# Mutations in a helical minibinder against a PadR domain

The surface covered by this binder ran from one face of a target helix, across neighbouring strands, to a loop bearing a lysine and two prolines. It belonged to the transcription regulator PadR N-terminal domain-containing protein from Lichenibacterium, of which the sequence here may be a single domain.

Target sequence: MISSGDLSILRWLVRRESASASAIGAACAMSPGEVRSRLAAMENQRAIASRLDKSVTPPRRVYLLTAEGRRSVGFDAVSLRNG

The binder was a 66-residue minibinder with two helices.

Starting sequence: MTEAEAARRAAVERLVAEEIQRIGDALDTIVERNPGLSSAETDRLEELGKRAKRRLARRLRRELLQ

Predicted starting complex, target first:
């Protein structure tokens, strides 16, 4: 079961190759602390992955959906729309 | 699974997430403070960090949920 906060992050990422924690926080209206905590938990659960984006200086960590995360969005997105 | 066992598992998973976050934060700090790192060195640090996170998570779960 995915919380609505986690689902908001996952749904926003569906349309993107990757995003920084700050971009995610702004898009989902979450504090930096809340975003980082949720991202760490979802990375631990393998719903997202992270890598360093070297197109900027200094390199910045960005987050992206895994295949598992994409499946979770499809299932819970339908549930949220109906509820 | 009992409520007590579920609570213990949740506590261990919280600890794992916190420790993984600390590793990631330390790595990010190293990269930020060392702009002279090459692309290859940055990739190596990232790979070492990923392995460290996986190893730590596996070890914590093994030691605390057995």
């Amino acid at each position: 079961m995915i919380s609505s906060g986690d689902l908001s992050i996952l749904r926003w990422l569906v349309r993107r190759e990757s995003a920084s924690a700050s971009a995610i926080g702004a898009a989902c209206a979450m504090s930096p602390g809340e975003v980082r905590s949720r991202l760490a938990a979802m990375e631990n659960q393998r719903a997202i992955a992270s890598r360093l984006d070297k197109s900027v200086t200094p390199p910045r960590r960005v987050y992206l959906l895994t295949a598992e995360g994409r499946r979770s969005v499809g299932f819970d997105a339908v549930s949220l729309r109906n509820g | 699974m009992t409520e007590a066992e579920a609570a213990r598992r949740a506590a261990v998973e919280r600890l794992v997430a916190e420790e993984i976050q600390r590793i990631g934060d330390a790595l990010d700090t190293i990269v930020e403070r060392n702009p002279g790192l090459s692309s290859a060195e940055t990739d190596r640090l990232e790979e070492l960090g990923k392995r460290a996170k996986r190893r730590l998570a596996r070890r914590l779960r093994r030691e605390l949920l057995q």

All structures and effects described here were computed by a predictive model, and none was measured. Each step mutated the reference, meaning the best design so far, and was ranked against it. Mutations always refer to binder residues. The first reference was the starting design, which could not be placed on the target with confidence.

## Step 1: Glu46Gln

Glu46Gln, in the binder's second helix, reduced predicted binding. Glutamine has nearly the shape of glutamate but lacks its negative charge, which suggested that the charge was useful. Neither design had a reliable placement on the target, so no contact could be held responsible.

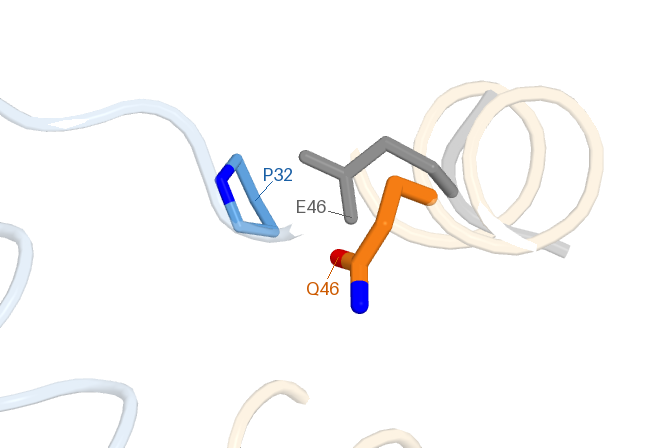
Glu46Gln is shown near target Pro32, with the earlier binder laid onto the new pose, the old side chain in gray, the new one in orange and the target in blue. Throughout, dashed lines are the polar contacts of just the one model drawn; the text counts only contacts that most of the models share.

## Step 2: Glu46Tyr

With Glu46Tyr, the design ranked lower than the start. A large aromatic ring offers more surface for packing than glutamate does, but the binder's position remained uncertain, leaving no contacts to interpret.

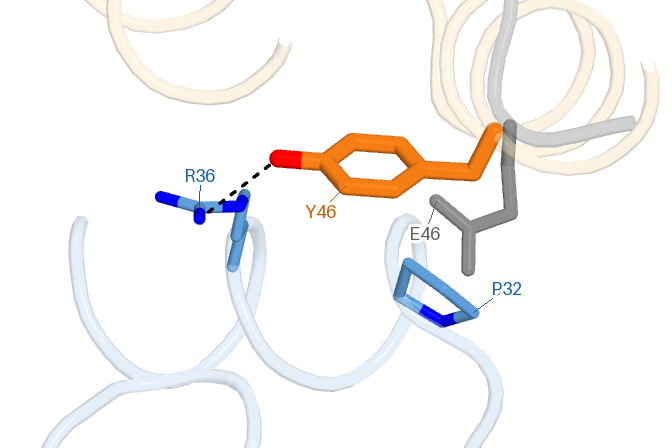
Glu46Tyr appears with target Pro32 and Arg36, the earlier binder overlaid on the new pose.

## Step 3: Glu46Leu

The predicted effect of Glu46Leu was negative. Again no dependable binding mode emerged. An amide, an aromatic ring and an aliphatic side chain had now each fallen short of glutamate, so the lost charge was the simplest shared explanation. The start remained the reference.

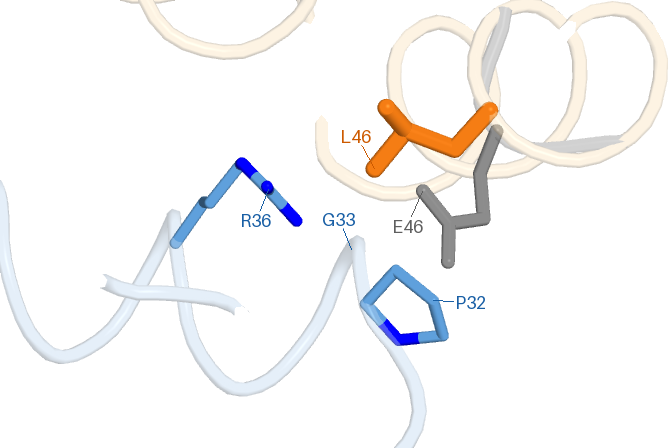
Glu46Leu is drawn with target Pro32, Gly33 and Arg36, the earlier binder overlaid on the new pose.

## Step 4: Leu27Val and Thr42Val

Leu27Val in the first helix and Thr42Val in the second together greatly improved predicted binding. The binder now took up a defined position, with its Val42 resting against Lys54 in the target loop and its Val27 just grazing target Leu52 and Arg61 on the strands.

Valine resembles threonine with a methyl in place of the hydroxyl, which may have suited the hydrocarbon stem of the lysine. Shortening binder residue 27 may also have let the first helix settle closer to the strands. The contributions could not be separated, and both mutations passed into the new reference.

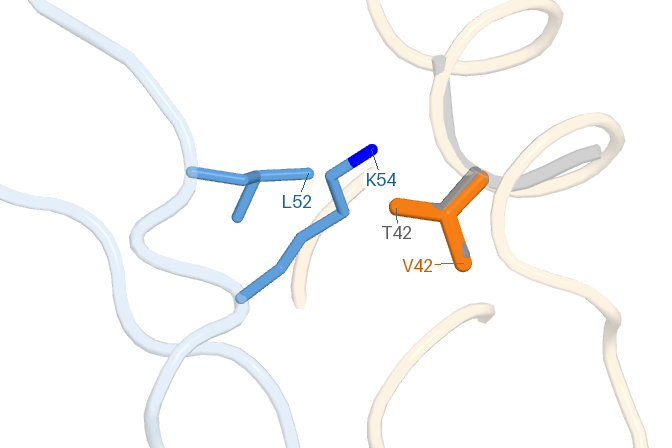
Thr42Val is shown beside target Leu52 and Lys54.

## Step 5: Leu56Val

Leu56Val, in the second helix, ranked higher than the reference. Neither leucine nor valine made a consistent contact with the target, but on the other helix, binder Gln21 gained packing against target Ala40. The benefit was therefore probably indirect, perhaps a small adjustment in how the binder's helices fitted together. The reference now carried Val27, Val42 and Val56.

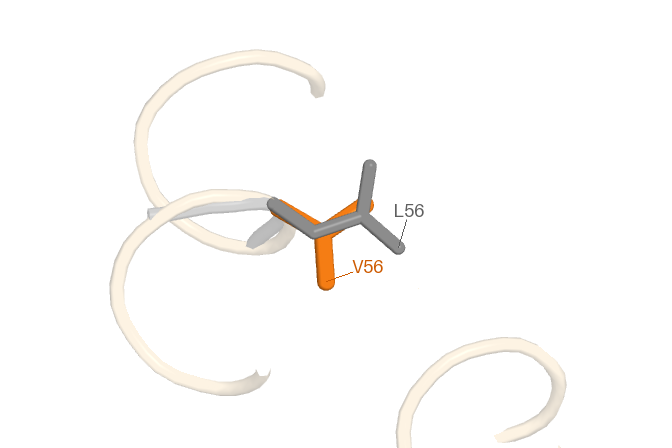
Leu56Val is shown with no target residue near enough to draw.

## Step 6: Glu32Gln and Glu46Lys

Combining Glu32Gln with Glu46Lys sharply reduced predicted binding. In the reference, binder Glu32 on the first helix only brushed target Pro58, whereas binder Glu46 lay against target Leu52 and formed a salt bridge with target Arg61. The variant could no longer be placed reliably. Repulsion between the new lysine and that arginine was a plausible cause, although Glu32Gln may have contributed. Neither mutation was kept.

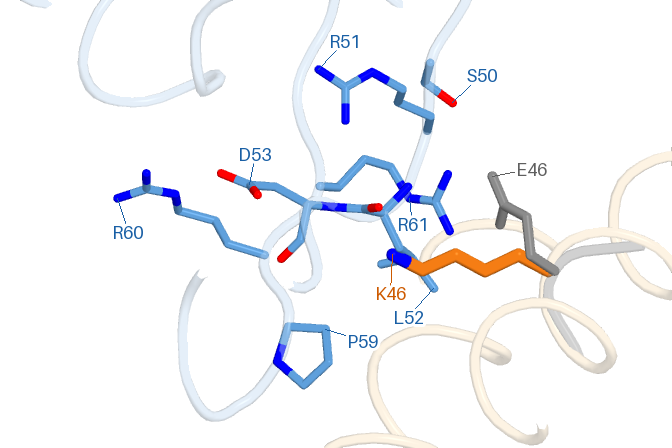
Glu46Lys is overlaid on the reference pose, among target residues including Leu52, Pro59 and Arg61.

## Step 7: Glu13Tyr and Val27Asp

Glu13Tyr and Val27Asp, both in the first helix, had a strongly negative predicted effect. Binder Glu13 had hydrogen-bonded to Asn44 on the target helix through both backbone and side chain, while binder Val27 had sat at the fringe of target Leu52 and Arg61. Afterwards the whole arrangement was uncertain. Tyrosine may have fitted the hydrogen-bonding site poorly, or aspartate may have brought charge into a partly sheltered spot.

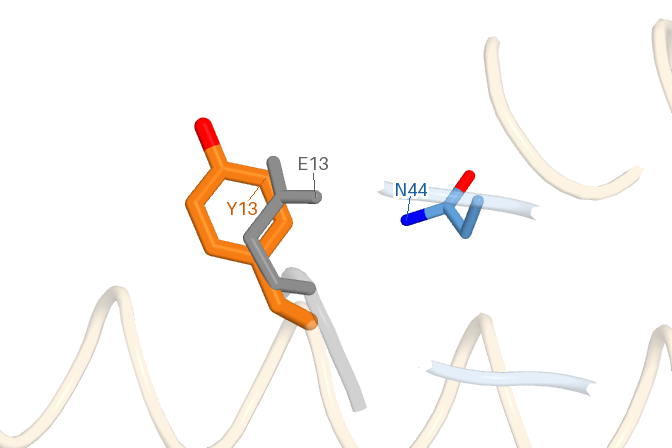
Glu13Tyr is shown with target Asn44.

## Step 8: Ala17Phe and Glu46Val

The variant carrying Ala17Phe and Glu46Val ranked far lower. Binder Ala17, in the first helix, had nestled against target Ala40 and Ala41. Facing alanines let helices approach closely, so a phenyl ring may have had no room. Valine, meanwhile, could not replace the salt bridge to target Arg61. Either change could explain why no clear binding mode survived.

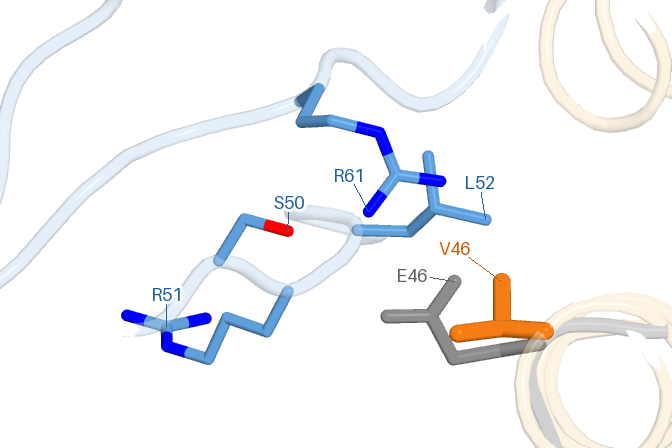
Glu46Val is superimposed on the reference pose beside target Ser50, Arg51, Leu52 and Arg61.

## Step 9: Glu46Arg

Glu46Arg alone greatly reduced predicted binding. Where glutamate had packed against target Leu52 and paired with target Arg61, the binder now offered a longer, positive side chain, and its placement became unreliable. This showed that a change at binder position 46 was enough to disrupt the modelled interface, probably by turning attraction into repulsion.

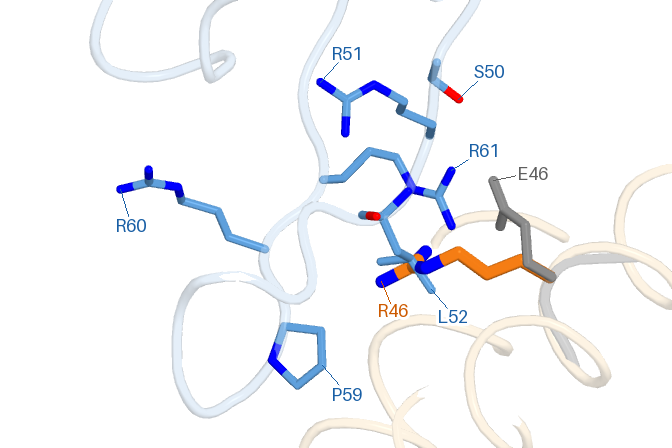
Glu46Arg is laid onto the reference pose, with target residues including Leu52, Arg60 and Arg61.

## Step 10: Glu13Asp and Asp43Glu

Glu13Asp together with Asp43Glu had a negative predicted effect. Both preserved charge and altered only length. Binder Asp13 lost the hydrogen bonding to target Asn44 and scarcely reached it, and binder Gln21 no longer packed against target Ala40. On the second helix, the binder's new Glu43 retained the salt bridge to target Lys54 and added packing against it. The contacts pointed toward the shorter residue 13 as the cost, but it was not tested alone.

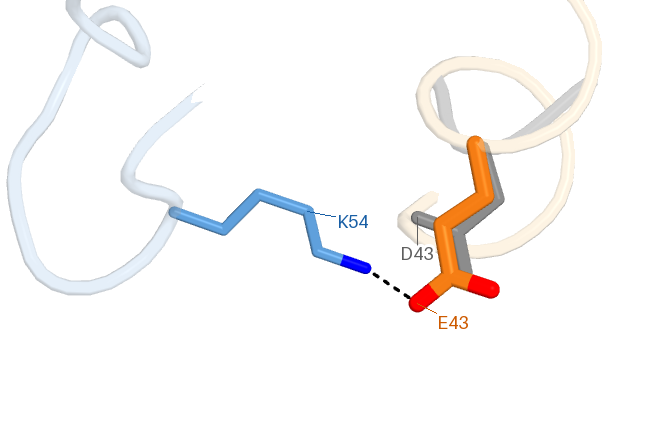
Asp43Glu is shown next to target Lys54.

## Step 11: Glu13Phe and Glu46Gln

With Glu13Phe and Glu46Gln, the design ranked far below the reference. Phenylalanine's side chain could not reproduce the hydrogen bonding to target Asn44, and neutral glutamine could not form a salt bridge with target Arg61. The binder had no trustworthy placement, perhaps because its modelled hold on the target's helix and strands was loosened at once.

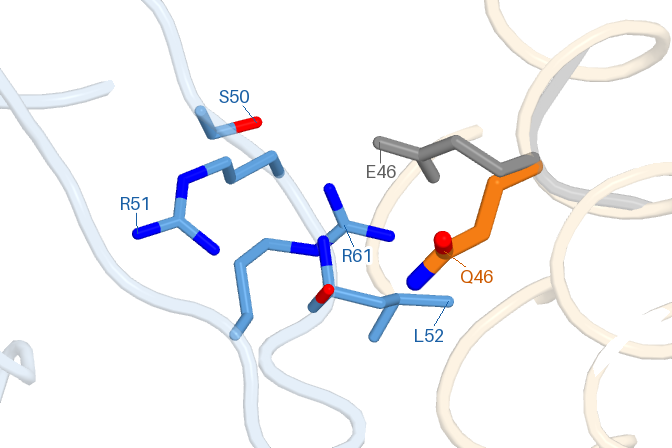
Glu46Gln is overlaid on the reference pose near target Ser50, Arg51, Leu52 and Arg61.

## Step 12: Asp28Leu

Asp28Leu, in the first helix, reduced predicted binding by a large margin. The aspartate had both packed against target Arg61 and formed a salt bridge with it, while leucine made only glancing contact with target Leu52, Pro59 and Arg60.

New contacts appeared elsewhere: binder Gln21 hydrogen-bonded to target Arg36, and binder Glu46 packed against target Arg51 and hydrogen-bonded to the backbone of target Leu52. They did not compensate, suggesting that target Arg61 was best served by an acid from each binder helix.

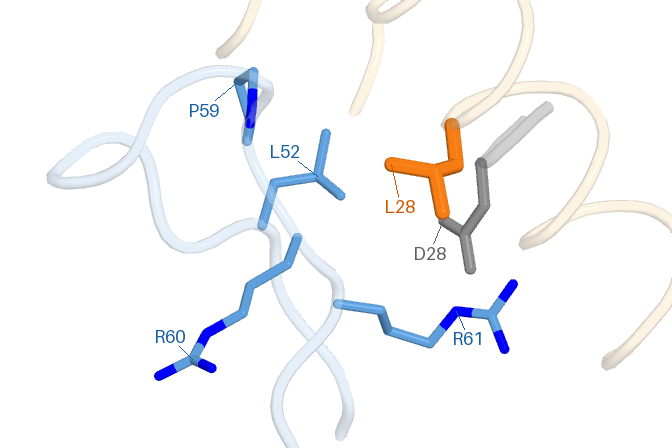
Asp28Leu is shown with target Leu52, Pro59, Arg60 and Arg61.

## Step 13: Leu65Gln

Leu65Gln, near the end of the second helix, ranked lower. Neither residue had a persistent contact with the target, so the contacts did not explain this result.

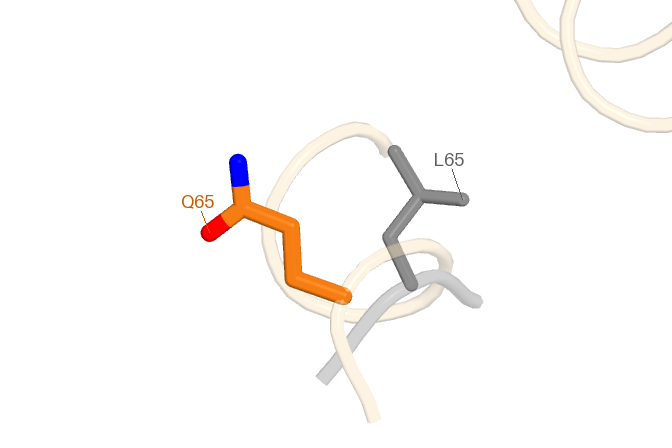
Leu65Gln is shown without target residues, none being close enough to draw.

## Step 14: Ala17Leu and Glu46Trp

For Ala17Leu paired with Glu46Trp, the predicted effect was strongly negative. Leucine added bulk where alanine had fitted against target Ala40 and Ala41, and tryptophan put a large neutral ring in place of the acid serving target Arg61. Crowding, lost charge or both may have accounted for the binder's ill-defined position afterwards.

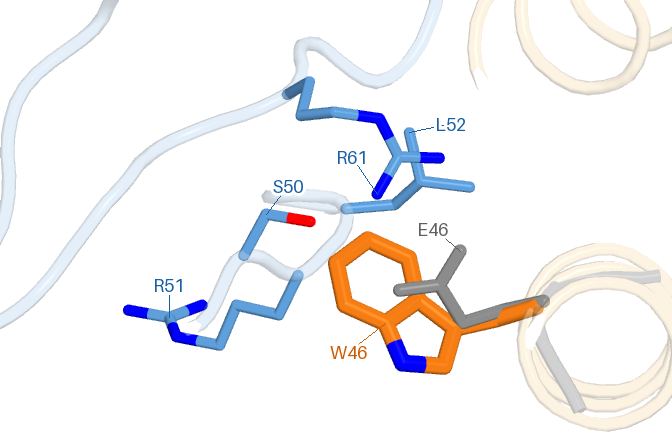
Glu46Trp is superimposed on the reference pose with target Ser50, Arg51, Leu52 and Arg61.

## Step 15: Asp43Asn

Asp43Asn reduced predicted binding. The binder's salt bridge to target Lys54 became a hydrogen bond from a neutral amide, and new packing between binder Lys53 and target Glu43 did not make up the difference. Because asparagine and aspartate are nearly the same size, charge appeared to be what mattered opposite the loop lysine.

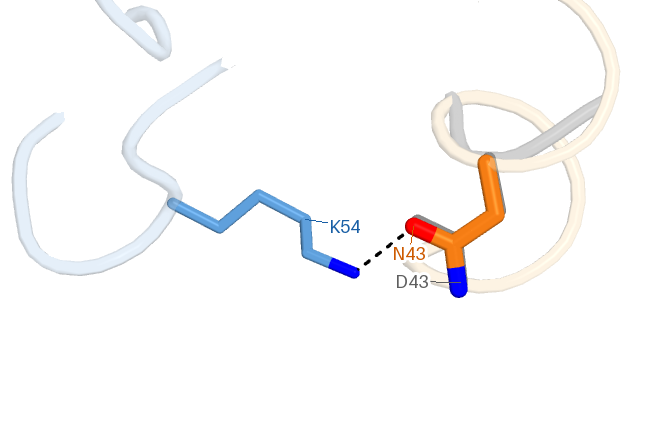
Asp43Asn is drawn beside target Lys54.

## Step 16: Gln21Arg and Asp43Val

The combination of Gln21Arg and Asp43Val ranked much lower. Binder Gln21 had rested against target Arg36 and Ala40, so arginine there risked placing like charges side by side. Valine removed the acid that had paired with target Lys54. The complex was no longer modelled with confidence, and either mutation could have been responsible.

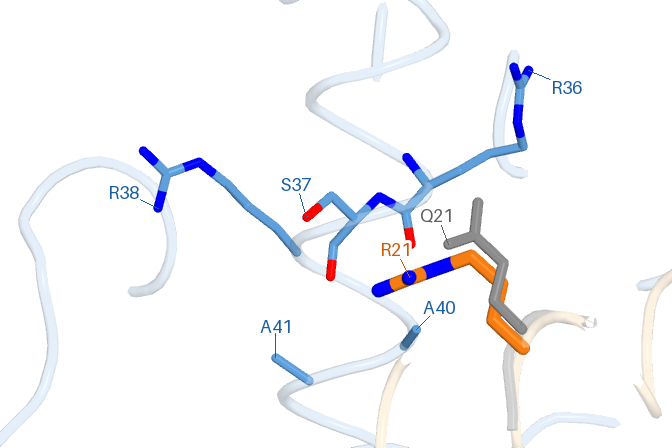
Gln21Arg is laid onto the reference pose near target Arg36, Ser37, Arg38, Ala40 and Ala41.

## Step 17: Ala17Arg and Glu46Tyr

Ala17Arg with Glu46Tyr greatly reduced predicted binding. A long, charged side chain replaced the alanine facing target Ala40 and Ala41, target Arg61 lost an acidic partner, and the binder's position became uncertain. Each enlargement of binder Ala17 had come with the loss of binder Glu46, so the case for a small residue at position 17 rested on the modelled packing.

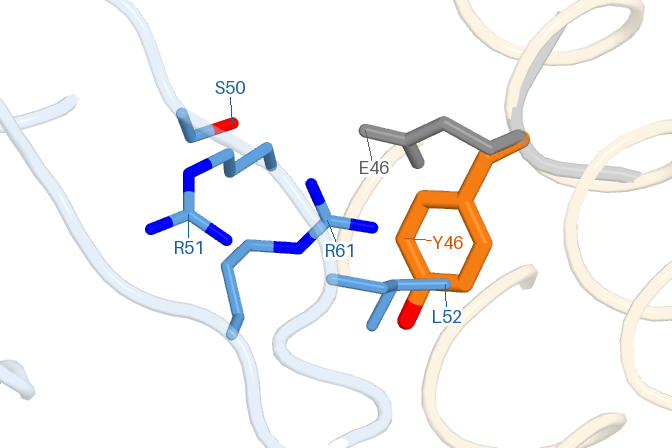
Glu46Tyr is overlaid on the reference pose beside target Ser50, Arg51, Leu52 and Arg61.

## Step 18: Val31Phe

Val31Phe, late in the first helix, had a negative predicted effect. Valine had packed against target Pro59, and phenylalanine kept that contact while also reaching target Leu52. Farther back along the helix, however, binder Ala17 lost its packing with target Ala40, as did binder Ile20 with target Glu43. The larger ring may have tilted the binder, gaining locally at the expense of its fit against the target helix.

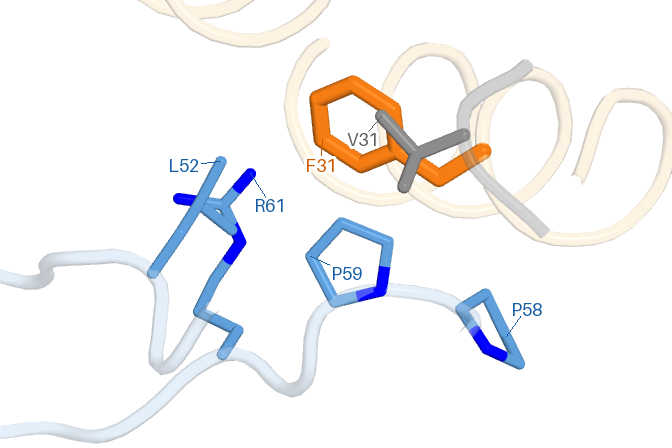
Val31Phe is shown among target Leu52, Pro58, Pro59 and Arg61.

## Step 19: Glu13Gln and Glu46Arg

Glu13Gln plus Glu46Arg ranked far lower than the reference. Glutamine could in principle still hydrogen-bond to target Asn44, but no reliable complex remained in which to check. Glu46Arg, facing target Arg61, had produced a similar outcome alone in step 9, so it could account for this one, leaving the effect of Glu13Gln unknown.

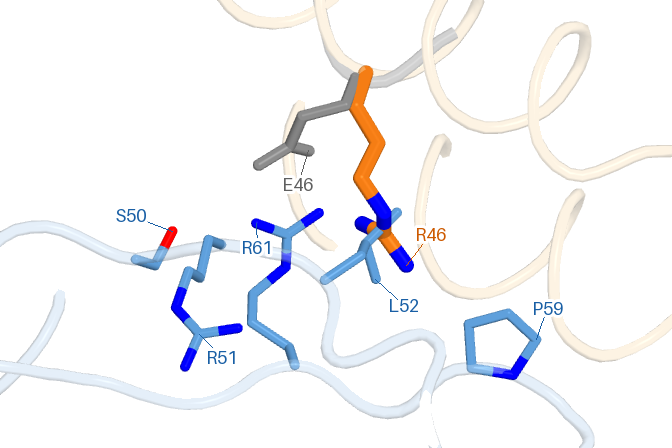
Glu46Arg is superimposed on the reference pose near target Ser50, Arg51, Leu52, Pro59 and Arg61.

## What the target wants from a binder

The highest-ranked design was the reference from step 5, carrying Leu27Val, Thr42Val and Leu56Val. It ranked far higher than the start and had a confidently predicted interface.

Final sequence: MTEAEAARRAAVERLVAEEIQRIGDAVDTIVERNPGLSSAEVDRLEELGKRAKRRVARRLRRELLQ

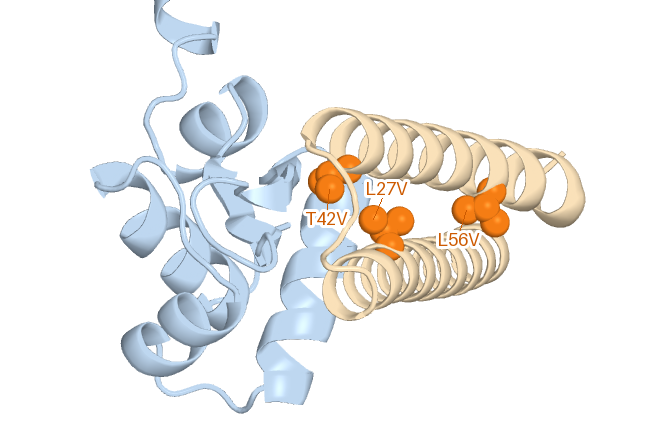
The whole final complex is shown with the target in pale blue, the binder in pale orange and the side chains that differ from the start as orange spheres.

The predictions favored acids opposite the target's basic residues: binder Asp28 and Glu46 around target Arg61, and binder Asp43 at target Lys54. Single mutations supported each of these. Nearby, they favored compact hydrophobic side chains, with binder Val31 against target Pro59 and binder Val42 among target Leu52, Lys54 and Pro59, while binder Ser39 hydrogen-bonded to that same lysine. The binder's Val27 and Val42 were favored as a pair, and its Val56 helped without a consistent target contact.

Along the target helix, the best model used a small binder residue, Ala17, against target Ala40 and Ala41, and a neutral one, Gln21, against target Arg36 and Ala40. Hydrophobic Val16 and Ile20 of the binder packed against target Asn44, which also hydrogen-bonded to binder Glu13 and the binder's own Arg61. Target Glu43 met binder Ile20 and formed a salt bridge with binder Lys53, although that lysine also lay near the like charge of target Arg61. These preferences were less certain, since none of these binder positions was mutated alone.

The predictions argued against neutralizing the acids at binder positions 28, 43 and 46, reversing the charge at 46, or placing a large aromatic ring at 31. More tentatively, they disfavored bulk at binder position 17, positive charge at 21, an acid at 27, and a shorter or aromatic side chain at 13. Extra contacts did not raise a design's rank when they came at the cost of a salt bridge or of packing along the target helix.